Student: How does this nanobody sit on its target, an anti-anti-sigma factor from Streptomycetaceae?
Target: MPTPNADRPLRITTLTTPTPARVLHLAGEADYTSHHQLRMALAAALHDRPPLLVLDLSDLEFCDSTFLAELFRARSKAPGVPLVLATPGPQVRRLLDITGADQILTVTDSVPAAIEHHVMHIPEQHKHSTGDQLEP
Starting nanobody: QVQLVESGGGLVQPGGSLRLSCAASGSISDIVLMGWYRQAPGEQRESVASMIVFGVPKYADSVKGRFTISRDNAKNTVALQMNSLKPEDTAVYYCHALYFTRGGDYDYWGQGTQVTVSS

Folding the sequences together gives this model.
């Protein structure tokens, strides 16, 4: 008797954090069958243009070319929002390495490191830019 | 079954141009990278240019500024525009596709197309 197998459908959860960074946790598999789900989740996460979007990939077991395509699409549609990949597992790291995507996308070893990386790289802005409110 | 079909090779004078094209058949969602390698007689096969899906192209140092890779994701094709060709570019050029699946990553190769740069 056929039963649902152990396939891991993509699950995307917005994590609540005390910081203004937007964090999405991805679990399971991100492939062509789930690309629309991923596209919609990225669009929703970016719609209000958070200062940082972090994808927590610690439970993402597999991804294919459509995963990369959706990341680059989202980056293109929201170019002012840094996108950081945190904690990719071995298979996802292999994909990033063999394609060279890790030369374009920022990868960190943890979500806290992604947030720390963003804070350390916030550019100092000229005094005339009143939109920069990182002052203590 | 994945097949890669190259076209566009030929004979050209130094300083000339050629455009290679490659189409991949089969499951296109598994392709994460396409590109070109070349092999001259008596030499090892070397990477010339590659491109990930919606990604940044990579080039061998010997071809930077002269060759341009482009990809049509809708048709799952990749092209190599080769300008300012030199005799040193003479080689068989192979299309390459890297597939990334749950069962592993796989390299697929075309049968090759000859490019000859000669006066």

Tutor: The structures and outcomes here are all computational, a prediction model's judgments of the interface rather than measurements. Numbering runs sequentially along each chain. The nanobody's CDR loops cover a largely hydrophobic, helical patch, including target F72, L95, I98 and T99. Binder CDR1 hydrogen-bonds to target S65, while CDR3 adds salt bridges.

Student: What about V to Y at position 53 with R to H at 102?

Tutor: Binder V53, in CDR2, touches target S65 and A69; binder R102, in CDR3, lies against target F62 and forms salt bridges with E29 and D31. The mutant scores below the starting design, with no reliable pose. Mostly neutral histidine probably pairs poorly with those acids, though the bulky tyrosine could also be responsible.

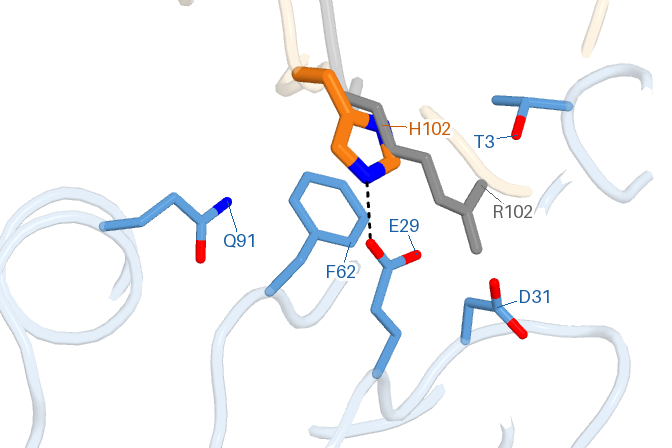
R to H at binder position 102 near target E29, D31 and F62, with the old side chain gray, the new one orange and target residues blue. Throughout, dashed lines are the polar contacts of just the one model drawn; only those that persist from model to model count as bonds in the text.

Student: And F to Y at 100 with R to Y at 102?

Tutor: Besides R102's salt bridges, this involves binder F100, nestled among target F62, Q91, L95 and I98. Binding becomes far less likely, by the model, and the placement is uncertain. Burying a hydroxyl and losing the charge are both plausible costs.

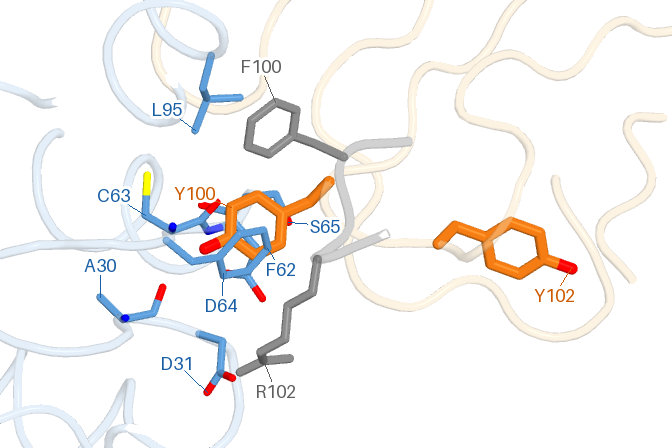
Tyrosines at binder 100 and 102, laid onto the earlier pose, near target D31, F62 and L95.

Student: V to Q at 53 with D to S at 105?

Tutor: Binder V53 meets target S65 and A69, and binder D105 pairs with target R94. This scores below the start and cannot be placed confidently. Serine lacks the charge and glutamine is longer and more polar than valine, so either may matter.

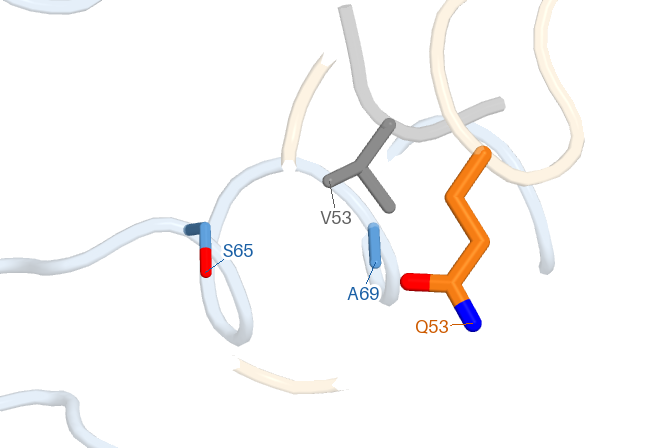
V to Q at binder 53, beside target S65 and A69.

Student: V to Y at 32 alone?

Tutor: Binder V32, in CDR1, fits between target S65, L95 and T99. The model rates the mutant less likely to bind and finds no dependable pose. The ring is probably too large for that space.

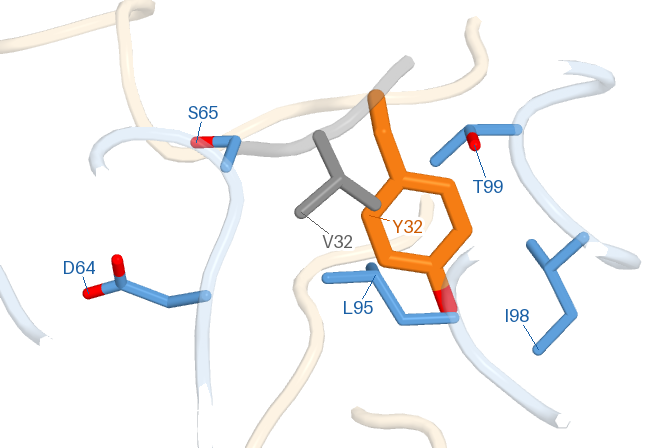
V to Y at binder 32, near target S65, L95 and T99.

Student: F to L at 100?

Tutor: That replaces the ring touching target F62, Q91, L95 and I98. It scores below the start, without a trustworthy pose. Leucine is also hydrophobic, so phenylalanine's size and flat shape seem to count.

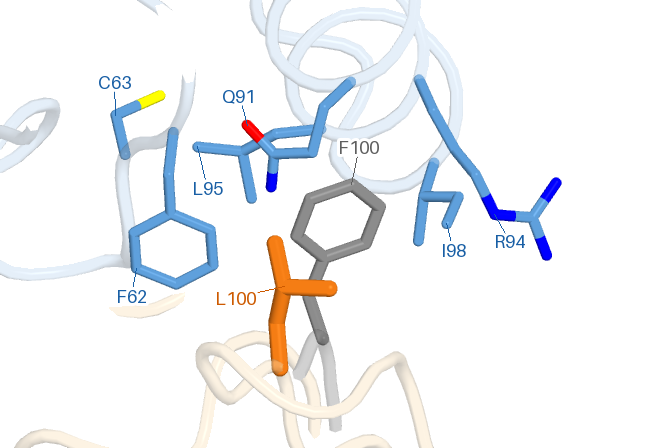
F to L at binder 100, among target F62, Q91, L95 and I98.

Student: F to W at 54 with F to I at 100?

Tutor: Binder F54 rests on target A69 and F72, and binder F100 occupies the site by target L95. The pair is less likely to bind, by the model, and its pose is unresolved. That fits a preference for phenylalanine at 100, though tryptophan may contribute.

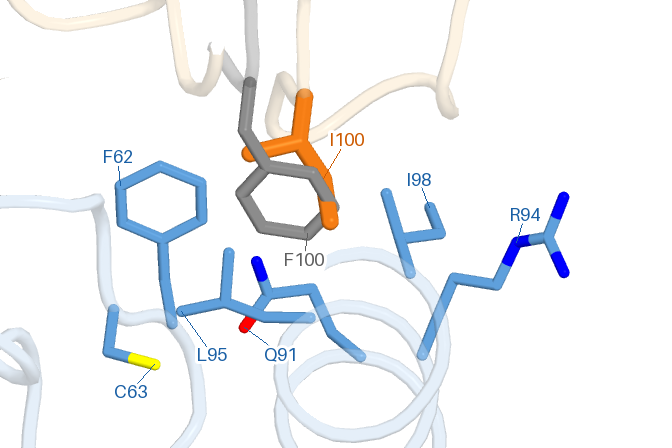
F to I at binder 100, near target F62, L95 and I98.

Student: I to L at 31 with K to N at 58?

Tutor: Binder I31 hydrogen-bonds through its backbone to target S65; binder K58 has no consistent contact. This mutant scores above the start and becomes the current lead, carrying both mutations forward. L31 keeps the bond, N58 stays clear of the target, and binder F54 loses target F72. The contacts don't explain the gain.

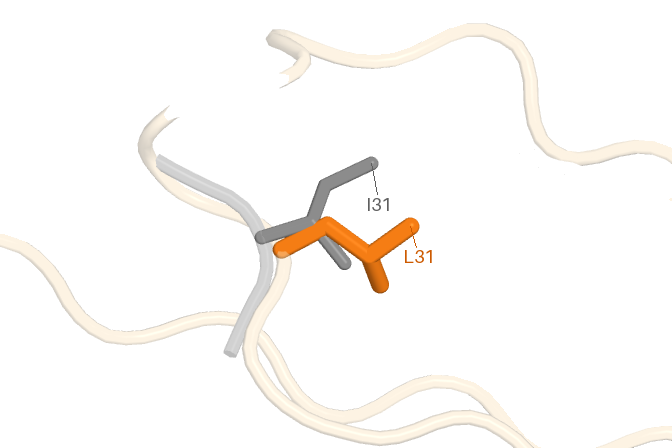
I to L at binder 31, with no target residue close enough to draw.

Student: V to S at 32 with L to S at 98?

Tutor: Binder V32 touches target S65, L95 and T99, while binder L98 leans on target I98. The mutant scores far below the current lead, with no convincing pose. Small polar side chains probably leave that greasy surface poorly covered.

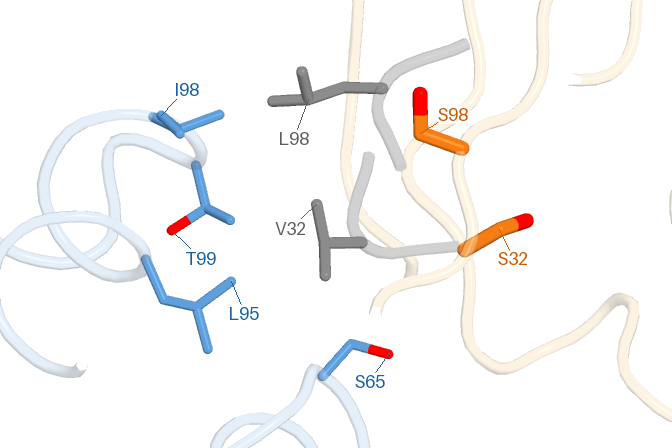
Serines at binder 32 and 98, near target S65, L95, I98 and T99.

Student: V to A at 32 with V to I at 56?

Tutor: Binder V32 fills that same gap, and V56 only grazes target I104. By the model, this is less likely to bind than the current lead. I56 gains a firmer contact with I104, but A32 hardly reaches target S65, L95 or T99. Underfilling that space is the likelier cause.

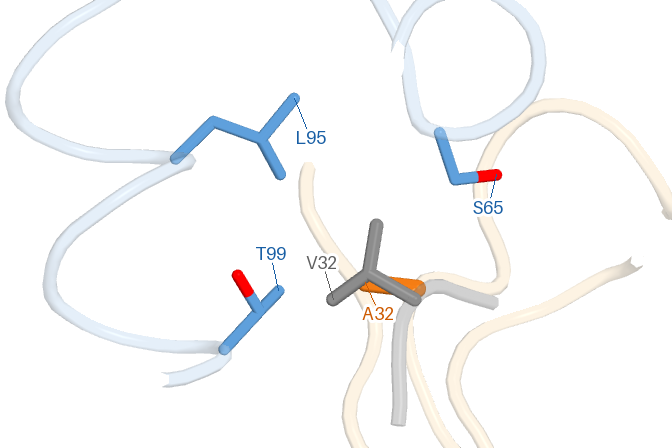
V to A at binder 32, facing target S65, L95 and T99.

Student: G to S at 55?

Tutor: Binder G55, in CDR2, has no lasting target contact. The mutant scores far above the current lead and takes its place. S55 merely brushes target F72, but binder V53 now nestles against target L68, A69 and F72. Meanwhile, binder L31 loses its bond to S65, L33 loosens from T99, and F54 leaves A69. Replacing flexible glycine may settle the loop into a better fit.

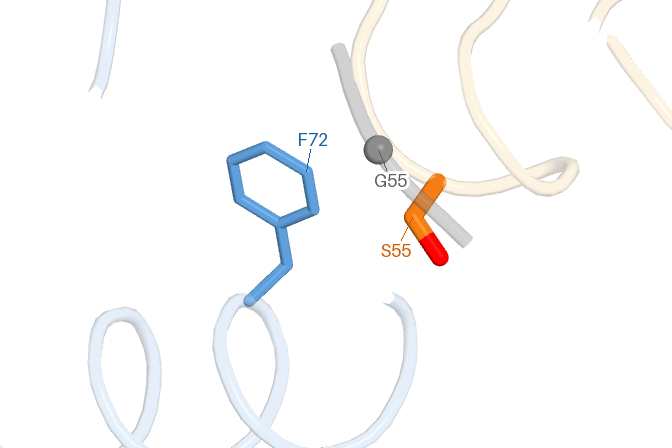
G to S at binder 55, next to target F72.

Student: G to Y at 104?

Tutor: Binder G104, in CDR3, also lacks regular contact. Here the model makes binding far less likely than for the current lead. Tyrosine finds no steady partner and the pose moves: binder V32 trades target L95 and T99 for L68, binder S29 loses its bond to target S65, and binder F54 meets target F72 and R73. This loop may need glycine's flexibility or small size.

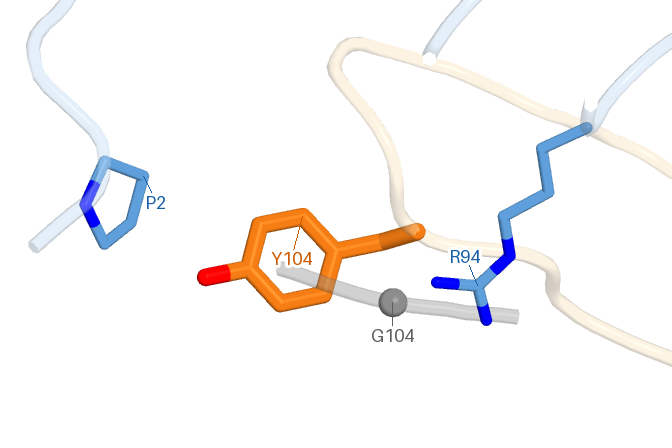
G to Y at binder 104, with target P2 and R94.

Student: I to N at 28 with L to V at 33?

Tutor: Binder I28 lightly touches target S65, and binder L33 skims target I98 and T99. The mutant scores below the current lead. V33 contacts T99 and N28 holds nothing steadily, while the pose shifts much as with the previous mutant, pulling binder V32 off target L95 and T99. Either mutation might disturb CDR1's shape.

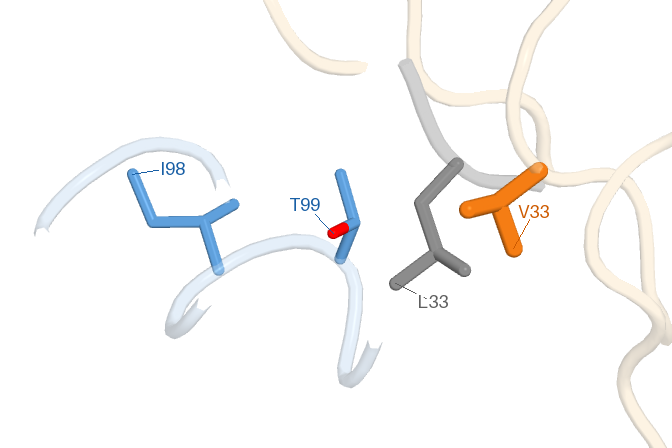
L to V at binder 33, beside target I98 and T99.

Student: V to G at 56 with D to E at 105?

Tutor: Binder V56 now rests on target F72; binder D105 pairs with target R94 and touches I98. Together the mutations score far below the current lead. G56 loses its contact, and E105 keeps the salt bridge but leaves I98. Binder F54 gains target L68 and F72, but binder I52 loses F72 and A101, V32 loses S65, and D30 approaches the like-charged target D64. Lost packing probably matters, though neither mutation is isolated.

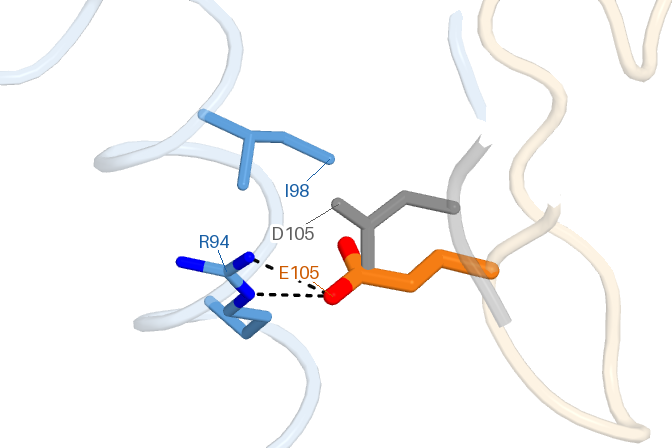
D to E at binder 105, near target R94 and I98.

Student: V to L at 32?

Tutor: Binder V32 still sits between target S65, L95 and T99. Leucine leaves the design far less likely to bind than the current lead, by the model. It keeps those contacts and adds target I98, while binder F100 loses target R94. With tyrosine, serine and alanine also appearing in lower-scoring mutants, the space seems tailored to valine.

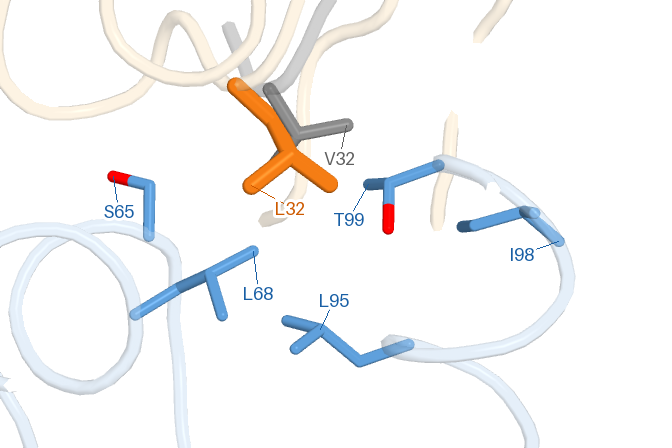
V to L at binder 32, among target S65, L95, I98 and T99.

Student: S to H at 29 with V to I at 56?

Tutor: Binder S29 makes a backbone hydrogen bond to target S65, and binder V56 touches target F72. This scores above the current lead, and both mutations stay. H29 lies against target Y32 and adds backbone-to-backbone bonding with S65, while I56 spans target F72 and I104. Either could help. I56's earlier appearance in a lower-scoring mutant may reflect the accompanying alanine.

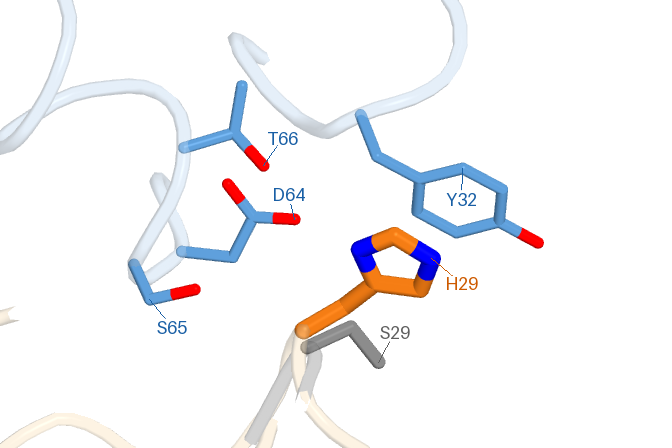
S to H at binder 29, near target Y32 and S65.

Student: Which design is best overall?

Tutor: That one, with binder H29, L31, S55, I56 and N58. It scores far above the start, and its predicted interface is confident.
Final nanobody: QVQLVESGGGLVQPGGSLRLSCAASGSIHDLVLMGWYRQAPGEQRESVASMIVFSIPNYADSVKGRFTISRDNAKNTVALQMNSLKPEDTAVYYCHALYFTRGGDYDYWGQGTQVTVSS

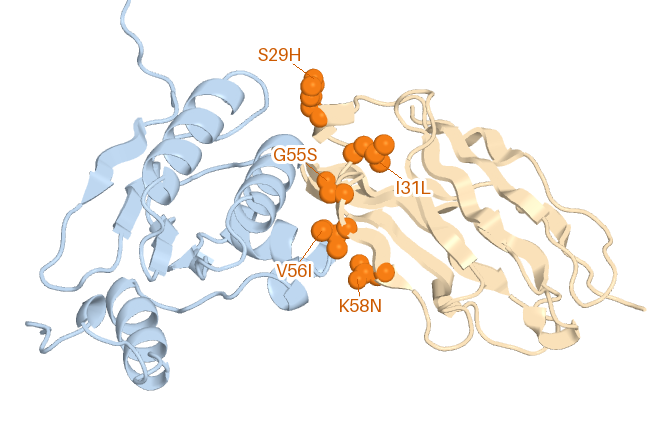
The final complex, with the target pale blue, the binder pale orange and side chains differing from the start as orange spheres.

Student: So what does this target want?

Tutor: The predictions favor closely fitted hydrophobic side chains: binder V32 against target L95 and T99, F100 among target F62, L95 and I98, L98 on target I98, and I52, V53 and I56 around target F72. Serine at 55 appears to support that CDR2 fit. At the edges, they favor CDR1 backbone bonds to target S65, H29 against target Y32, R102 pairing with target E29 and D31, and D105 with target R94, although those side chains were only changed alongside others.

They argue against resizing binder V32, replacing F100 or putting bulk at G104 and, less conclusively, against removing CDR3's charges or trading hydrophobic contacts for small or polar residues.